Substitutions at the modelled interface between a nanobody and a plasmid stabilization protein

The starting design is a nanobody of 124 residues, and its target is the plasmid stabilization protein from Azospirillaceae, of which the sequence shown may be one domain. Every structure and every verdict on binding below is computed; nothing has been measured.

Target sequence: MNYSVAPLVLDDLDEIYAYVEDIEDENGADVVIDDLYNAFAKISSSPGMGHRRQDLTDHDVFFWTALKRYAVVYRKTSPIAIVRVIPWRRMEPVLLTAAGGFRI
Starting nanobody sequence: QVQLVESGGGLVQPGGSLRLSCAASGFNIRFFTMAWFRQAPGKEREGVSWLAPAGDDTTYVDSVKDRFTISRHNANNTVYLQMNMLKPEDTAIYYCAALASKLRTPNPEAYDYWGQGTQVTVSS

The two are predicted to dock like this:
């Protein structure tokens, strides 16, 4: 079972890594990244588990909560495409369109 | 924007050593499975070694185990392949590849990014 990871996810992972490293340590940040990759694999094997959020975006994407705090945003393509990883607390209540907020 | 650039190839006698470098730009190698592949004339590109994202988990094909060592230096975003006890059978173009996954696969088509390769020739 495989998935693809969009370029913006690399930036998202950098931000998550830096934040966790600052409040914990390098080992804690490594564990979070490993757990996010495990979530990507789980989504790839069971892509129906996520849900849409049309209040956040009009993109054809699904949301899955990883580690109780991160929104993993993905498309149900073949292979499954991971397009963003954003902490829910930083998800702003804005109408997201093809011209706004999310880049995919 | 992503780029992988291999260097360090060359001509060496059997039993010799070389160290290949793969400098990455446009992404953080810590988040990727980094791999070395090689392709000898007339043969398919084959996997050689893998380094998992985060941590130091490494994998090698049997033919290079105990002779080759994959490593990375996160501060300069570079992956290395130390090749010792080189044999004529190791002659090939060596390629660096990156995959945003924990998957360690010998299938070249799975990888997201590739370098242009560096020639290694082992000849007396």
């Amino acid at each position: 079972m495989n998935y693809s990871v969009a370029p913006l996810v690399l930036d998202d992972l950098d931000e998550i890594y830096a934040y966790v490293e600052d409040i914990e340590d390098e080992n804690g940040a490594d564990v979070v990244i490993d757990d996010l990759y495990n979530a990507f694999a789980k989504i790839s094997s069971s892509p129906g588990m996520g849900h849409r959020r049309q209040d956040l975006t009009d993109h054809d994407v699904f949301f899955w909560t990883a580690l109780k705090r991160y929104a993993v945003v993905y498309r149900k393509t073949s292979p499954i495409a991971i397009v963003r990883v954003i902490p829910w607390r930083r998800m702003e209540p804005v109408l997201l369109t093809a011209a706004g907020g999310f880049r995919i | 924007q992503v780029q992988l650039v291999e260097s360090g190839g060359g001509l060496v006698q059997p039993g010799g050593s070389l160290r290949l470098s793969c400098a990455a730009s446009g992404f953080n190698i810590r988040f990727f499975t980094m791999a070395w592949f090689r392709q000898a004339p007339g043969k398919e590109r084959e996997g050689v070694s893998w380094l998992a994202p985060a941590g130091d988990d490494t994998t090698y094909v049997d033919s290079v185990k105990d002779r080759f060592t994959i490593s990375r230096h996160n501060a300069n975003n570079t992956v290395y392949l130390q090749m010792n006890m080189l044999k004529p059978e190791d002659t090939a173009i060596y390629y660096c590849a990156a995959l945003a996954s924990k998957l360690r696969t010998p299938n070249p088509e799975a990888y997201d990014y590739w370098g242009q390769g560096t020639q290694v020739t082992v000849s007396s």

Residues are numbered sequentially along each chain, not by an antibody scheme. In the starting model, the nanobody sits on two helices of the target and the edge of a neighboring strand. From CDR1, Phe31 packs on the target's Leu13, Asp14, Tyr17 and Ile33, Phe32 packs on Leu10, and Arg30 forms salt bridges with Glu26 and Asp30. From CDR2, Ala54 packs on Asp30. From CDR3, Lys102 forms a salt bridge with Asp34, and Ala100 packs on Val5. Each candidate below is compared with the best design so far, which at the outset is this one.

The first candidate carries two substitutions, arginine in place of Phe31 (CDR1) and alanine in place of Gly55 (CDR2). Besides its packing, Phe31 makes a backbone hydrogen bond to the target's Tyr37; Gly55 only grazes Asp30. The predicted call is reduced binding, and the pair is not carried forward. The model gives no dependable placement for the new residues. A likely factor is the loss of the aromatic ring from a largely nonpolar contact, though the two changes are not separated.

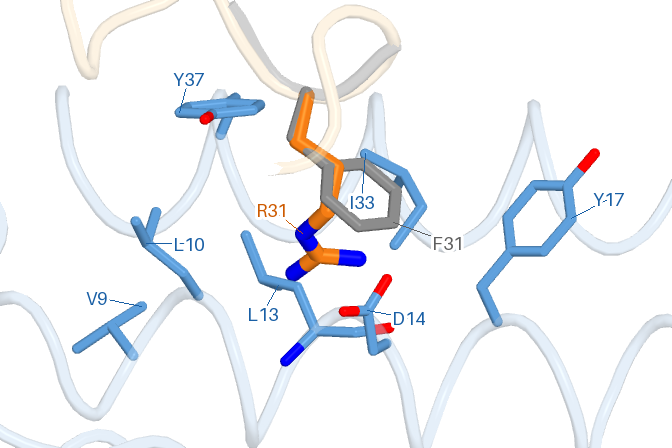
Arginine in place of Phe31, laid onto the earlier design's pose, with the old side chain in gray, the new one in orange and target residues including Leu13, Tyr17 and Ile33 in blue. Each close-up shows one of several predicted models, with close polar atoms joined by dashes; the discussion ignores those that don't recur across predictions.

The next candidate places lysine in place of Arg30 and tyrosine in place of Phe31. Arg30 packs on and hydrogen-bonds to the target's Tyr17 as well as pairing with Glu26 and Asp30; Phe31 fills the patch already described. Placed in the best design so far, the pair is predicted to shift binding unfavorably, and it is dropped. Lysine keeps the charge and tyrosine keeps the ring, so simple chemistry does not account for the result, and the uncertain pose offers no further clue.

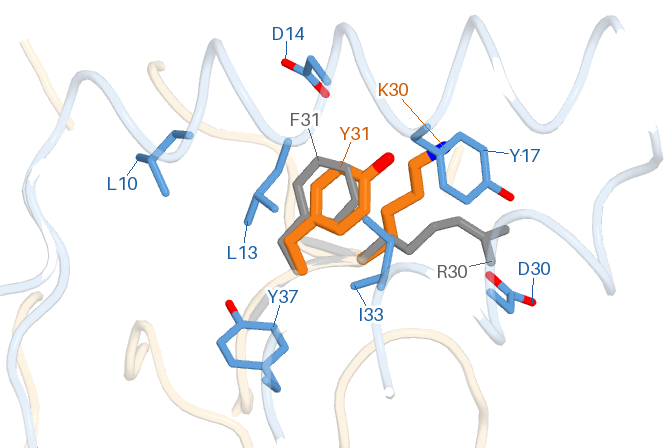
Lysine in place of Arg30 and tyrosine in place of Phe31, laid onto the earlier design's pose, near target residues including Leu13, Asp14, Tyr17 and Asp30.

A single substitution follows: threonine in place of Gly55, the CDR2 residue that just reaches the target's Asp30. The binder with Thr55 should bind about as avidly as the best design so far, which stays as it was. Thr55 makes no lasting contact with the target, which fits a position that contributes little.

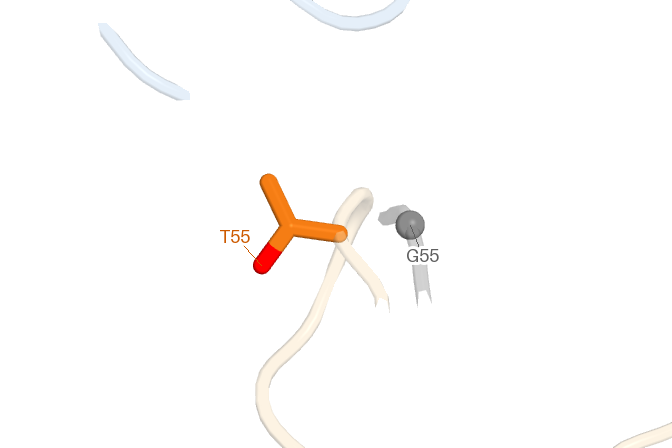
Threonine in place of Gly55, with no target residue close enough to be drawn.

In CDR3, the next candidate has tyrosine in place of Ser101 and serine in place of Lys102. Ser101 lightly touches the target's Tyr3 and Tyr37. Lys102 pairs with Asp34, packs on Tyr37 and hydrogen-bonds to Asn38. Against the target, the two together are expected to make a worse binder, and neither is kept. The new contacts cannot be read with confidence, but uncharged serine cannot replace the salt bridge to Asp34, which may contribute.

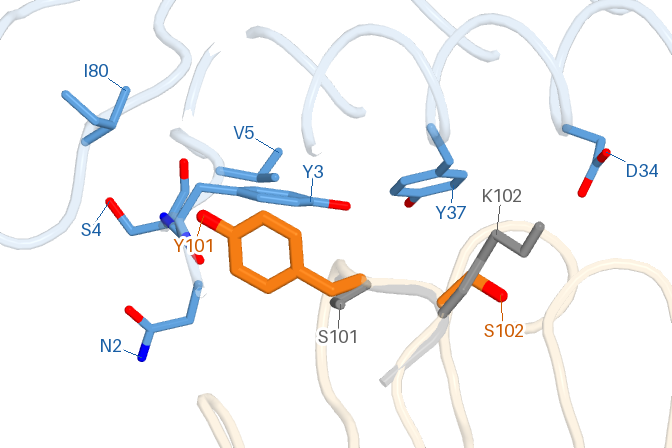
Tyrosine in place of Ser101 and serine in place of Lys102, laid onto the earlier design's pose, near target residues including Tyr3, Asp34 and Tyr37.

Another candidate combines tyrosine in place of Arg30 with arginine in place of Ser101. The first removes the residue that pairs with the target's Glu26 and Asp30; the second alters the light contact with Tyr3 and Tyr37. With both made, binding would probably be compromised, so the best design so far is retained. No trustworthy pose emerges. Tyrosine has no positive charge to offer the acidic residues, a plausible part of the loss, but the effect of Arg101 remains unresolved.

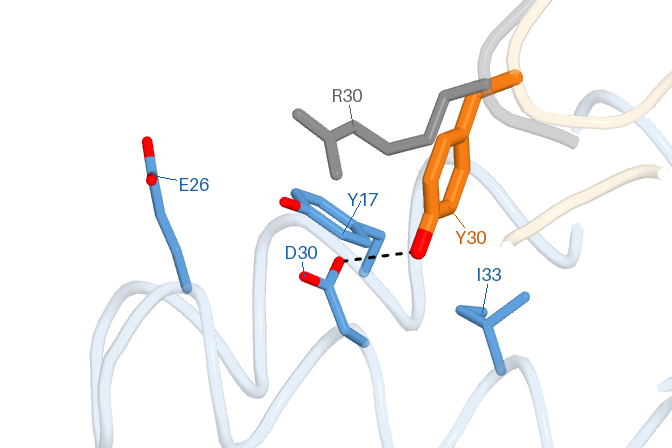
Tyrosine in place of Arg30, near the target's Tyr17, Glu26, Asp30 and Ile33.

Next comes glutamate in place of Lys102, alone, at the position that holds the salt bridge with the target's Asp34. The predicted call is again reduced binding, and Lys102 stays. The placement of Glu102 is uncertain, but a negative charge in place of a positive one near Asp34 probably brings repulsion where there was attraction.

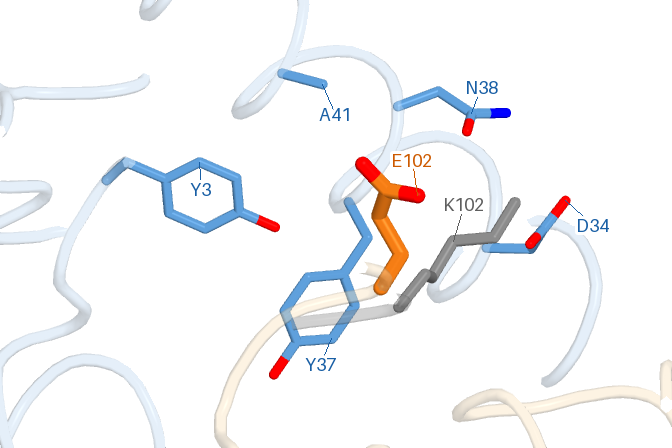
Glutamate in place of Lys102, near target residues including Asp34, Tyr37 and Asn38.

Threonine in place of Phe31 and aspartate in place of Ser101 are then tried together, touching the CDR1 packing on the target's helices and the CDR3 contact near Tyr3 and Tyr37. This pair is predicted to move binding unfavorably and is set aside. The model does not settle on a clear pose. Threonine is small and lacks a ring, so it probably fills the Phe31 site poorly; what Asp101 adds cannot be told.

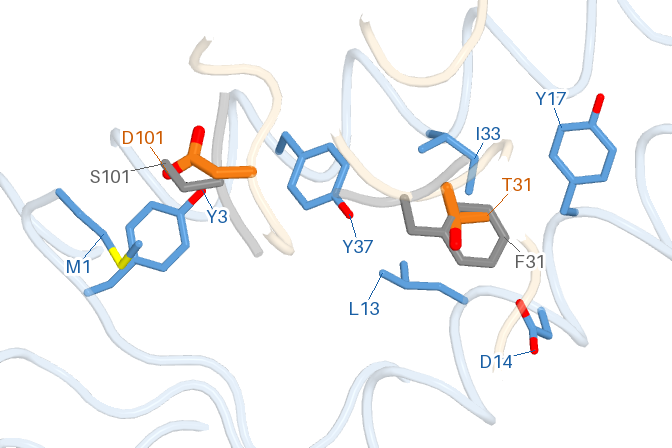
Threonine in place of Phe31 and aspartate in place of Ser101, near target residues including Tyr3, Leu13, Tyr17 and Tyr37.

The following candidate has lysine in place of Phe27, at the start of CDR1, where the phenylalanine only brushes the target's Leu10. The binder with Lys27 should bind far more avidly than the best design so far, and it takes over that role. Lys27 packs on Leu10 and forms a salt bridge with Asp11. As this is the only change, the predicted gain belongs to it, probably through the new charge pairing.

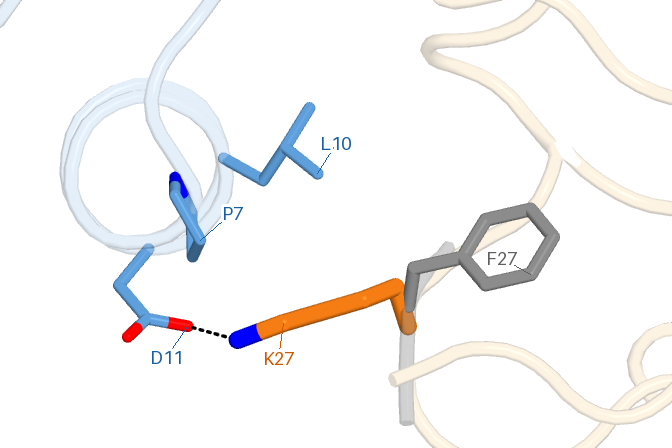
Lysine in place of Phe27, near the target's Pro7, Leu10 and Asp11.

On this new background, alanine in place of Phe32 is paired with lysine in place of Gly55. Phe32 packs on the target's Leu10, and Gly55 grazes Asp30. Against the target, the pair is expected to make a far worse binder, and it is not adopted. Neither new residue holds a steady contact, although Lys27 now also packs on Asp11. The missing ring over Leu10 is the likelier cause, but the pairing leaves this unproven.

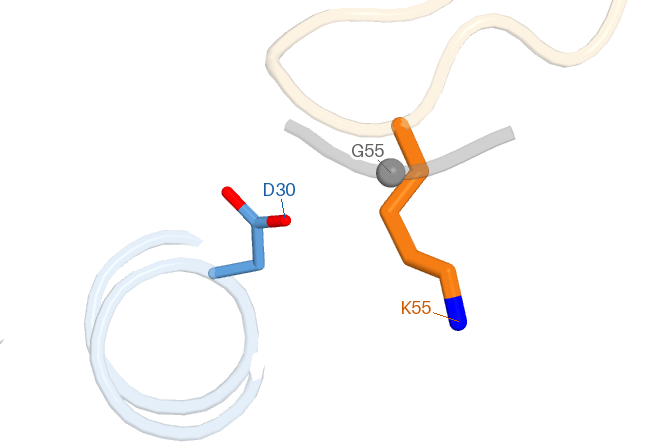
Lysine in place of Gly55, near the target's Asp30.

Two larger side chains come next: tyrosine in place of Asn28, which lightly touches the target's Asp14, and leucine in place of Gly55, beside Asp30. With these made, binding would probably be left about where it was, and the best design so far does not change. Tyr28 packs on Asp14, and Leu55 packs on Asp30, Val31 and Asp34. The added contacts do not explain why no gain is predicted.

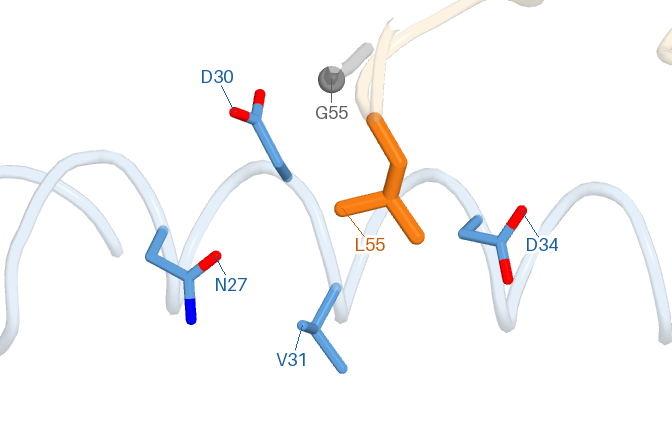
Leucine in place of Gly55, near the target's Asn27, Asp30, Val31 and Asp34.

Tryptophan in place of Lys27 and tryptophan in place of Phe32 form the next candidate. Lys27 packs on the target's Leu10 and pairs with Asp11; Phe32 also packs on Leu10. The predicted call is strongly reduced binding, and both original residues stay. Both tryptophans still pack on Leu10, but the salt bridge to Asp11 is gone, since tryptophan carries no charge. That loss is a reasonable explanation, with the share due to Trp32 unknown.

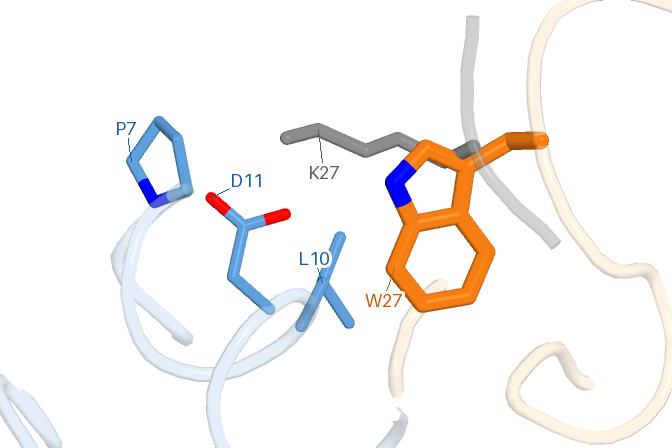
Tryptophan in place of Lys27, near the target's Pro7, Leu10 and Asp11.

The next candidate has glycine in place of Ala54, which packs on the target's Asp30 and Ile33, and asparagine in place of Lys102, which holds Asp34, Tyr37 and Asn38. Placed in the best design so far, the pair is predicted to shift binding strongly in its favor, and both substitutions are carried forward. The whole pose moves. The Asn102 side chain hydrogen-bonds to the backbone of Met1 and Tyr3, its own backbone bonds with that of Tyr3, and it packs on Asn2 and Tyr3. Lys27 gains a salt bridge with Asp14, and Arg30 one with Asp30, while packing on Tyr17 and Val5 is lost. Asparagine's polar side chain suits exposed backbone, but the pair shares the credit.

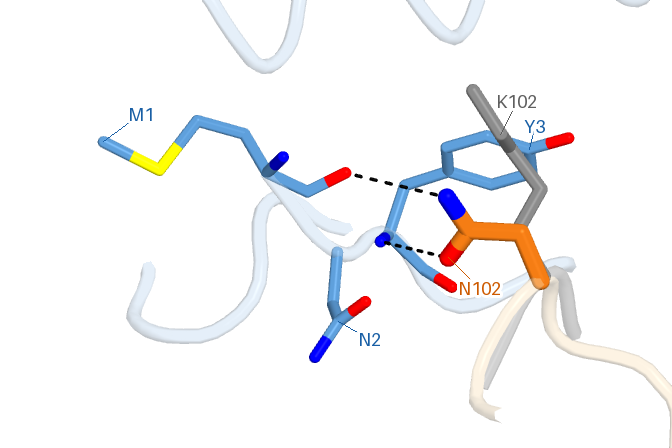
Asparagine in place of Lys102, with the old binder laid onto the new pose, near the target's Met1, Asn2 and Tyr3.

Tyrosine in place of Phe31 now returns, this time with isoleucine in place of Leu103 (CDR3). Phe31 packs on the target's Leu10, Leu13, Asp14 and Ile33 and keeps its backbone bond to Tyr37; Leu103 barely meets Asn2. The binder with both should bind more avidly than the best design so far, and it becomes the new reference. Tyr31 keeps most of the packing, and its side chain hydrogen-bonds to Asp14 and to the backbone of Leu13 and Asp14. Ile103 packs on Asn2 and Pro79. A backbone bond from Gly55 to Asp34 is lost. The tyrosine hydroxyl probably helps, though neither change is isolated.

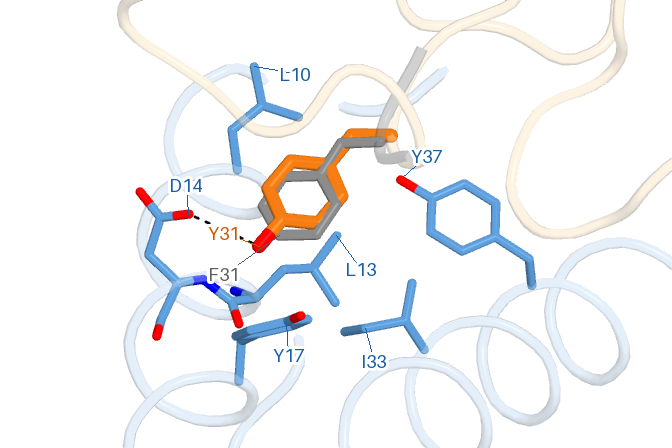
Tyrosine in place of Phe31, near target residues including Leu13, Asp14, Ile33 and Tyr37.

Isoleucine in place of Phe32 and serine in place of Asn102 are next, altering the packing on the target's Leu10 and the contacts with Asn2 and Tyr3. Against the target, this is expected to make a far worse binder, and neither is kept. The pose is unreliable. Isoleucine has no ring and serine is shorter than asparagine, so either site may be weakened.

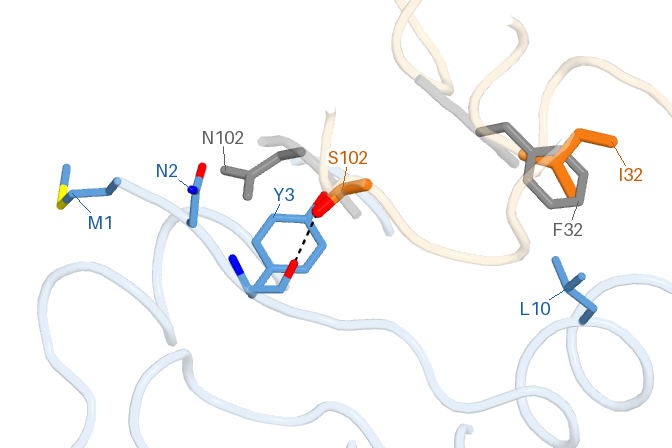
Isoleucine in place of Phe32 and serine in place of Asn102, near the target's Met1, Asn2, Tyr3 and Leu10.

Lysine in place of Asn102 is then tested alone, at the residue that binds the backbone of the target's Tyr3. If it were made, binding would probably be badly compromised, so Asn102 remains. The pose shifts again: Lys102 pairs with Asp34, packs on Tyr37 and hydrogen-bonds to Asn38, while Lys27 loses Asp14 and Arg30 loses Asp30. One salt bridge apparently does not repay the contacts given up.

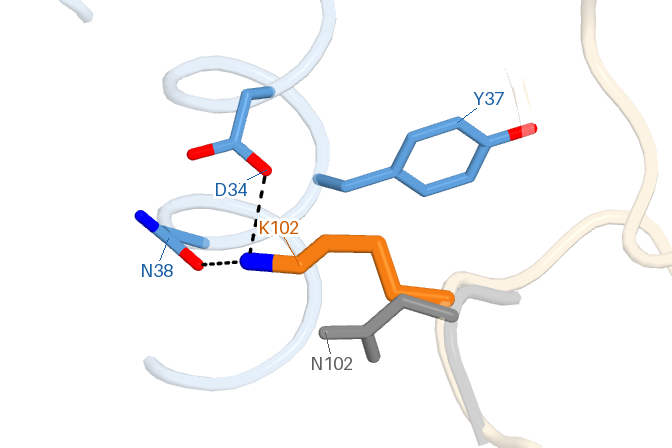
Lysine in place of Asn102, with the old binder laid onto the new pose, near the target's Asp34, Tyr37 and Asn38.

Leucine in place of Ser101 joins glutamine in place of Asn102 in the next candidate. The side chains of Ser101 and Asn102 both hydrogen-bond to the backbone of the target's Tyr3. The predicted call is strongly reduced binding, and the best design so far stands. No firm pose is found. Leucine's nonpolar side chain cannot make the serine's hydrogen bond, a probable contributor; the longer glutamine may also matter.

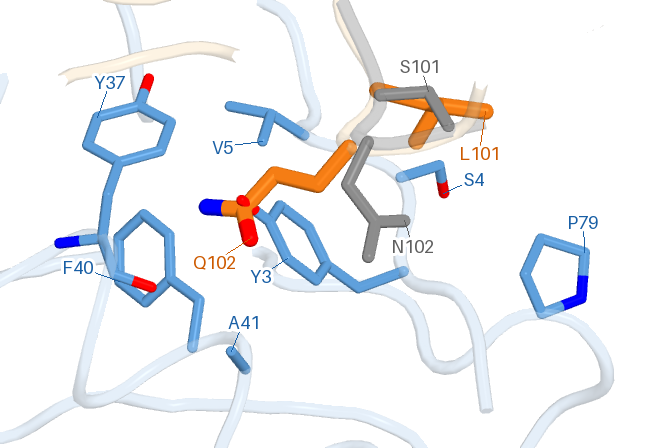
Leucine in place of Ser101 and glutamine in place of Asn102, laid onto the earlier design's pose, near target residues including Tyr3, Val5, Tyr37 and Pro79.

Leucine in place of Ser101 appears again, now with glutamine in place of Ile103, which packs on the target's Asn2 and Pro79. This pair is predicted to shift binding sharply in the unfavorable direction and is not carried forward. The new contacts are again unclear. The lost serine hydrogen bond and a polar side chain in place of a nonpolar one beside Pro79 could each play a part.

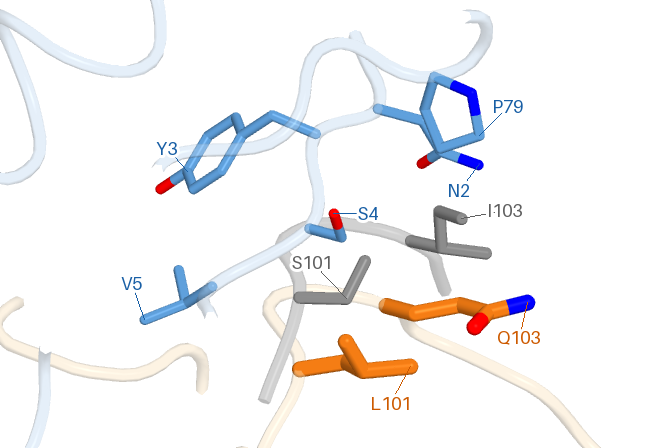
Leucine in place of Ser101 and glutamine in place of Ile103, near target residues including Asn2, Tyr3 and Pro79.

The overall best is therefore the design with Lys27, Tyr31, Gly54, Asn102 and Ile103, predicted to bind far better than the start.

Final nanobody sequence: QVQLVESGGGLVQPGGSLRLSCAASGKNIRYFTMAWFRQAPGKEREGVSWLAPGGDDTTYVDSVKDRFTISRHNANNTVYLQMNMLKPEDTAIYYCAALASNIRTPNPEAYDYWGQGTQVTVSS

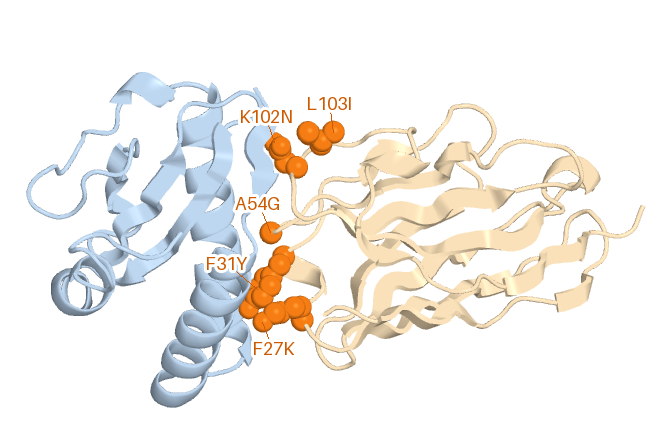
The whole final complex, with the target in pale blue, the binder in pale orange and the side chains that differ from the start as orange spheres.

Taken together, the predictions favor a binder that brings positive charge to the acidic helices of this target. Lys27 serves Asp11 and Asp14, and its benefit is the most clearly isolated. Arg30 serves Asp30 and Asp34; both replacements tried there fare worse, though always with a partner. Position 31 favors an aromatic residue: arginine and threonine appear only in weaker pairs, while tyrosine does well in the final setting but not beside Lys30. Phe32 over Leu10 seems best left alone, since alanine, tryptophan and isoleucine all occur in much weaker pairs. In CDR3, the predictions favor a small polar Ser101 and an asparagine at 102 to meet the backbone of Tyr3, with a nonpolar residue at 103 beside Asn2 and Pro79. Lysine at 102 is clearly disfavored in the final pose, and glutamate there was disfavored in the original one. Position 55 matters less, as threonine alone changes little. The things to avoid are negative charge facing Asp34, loss of the charge at 27, and bulk at 101, the last with some doubt because each such change came with another.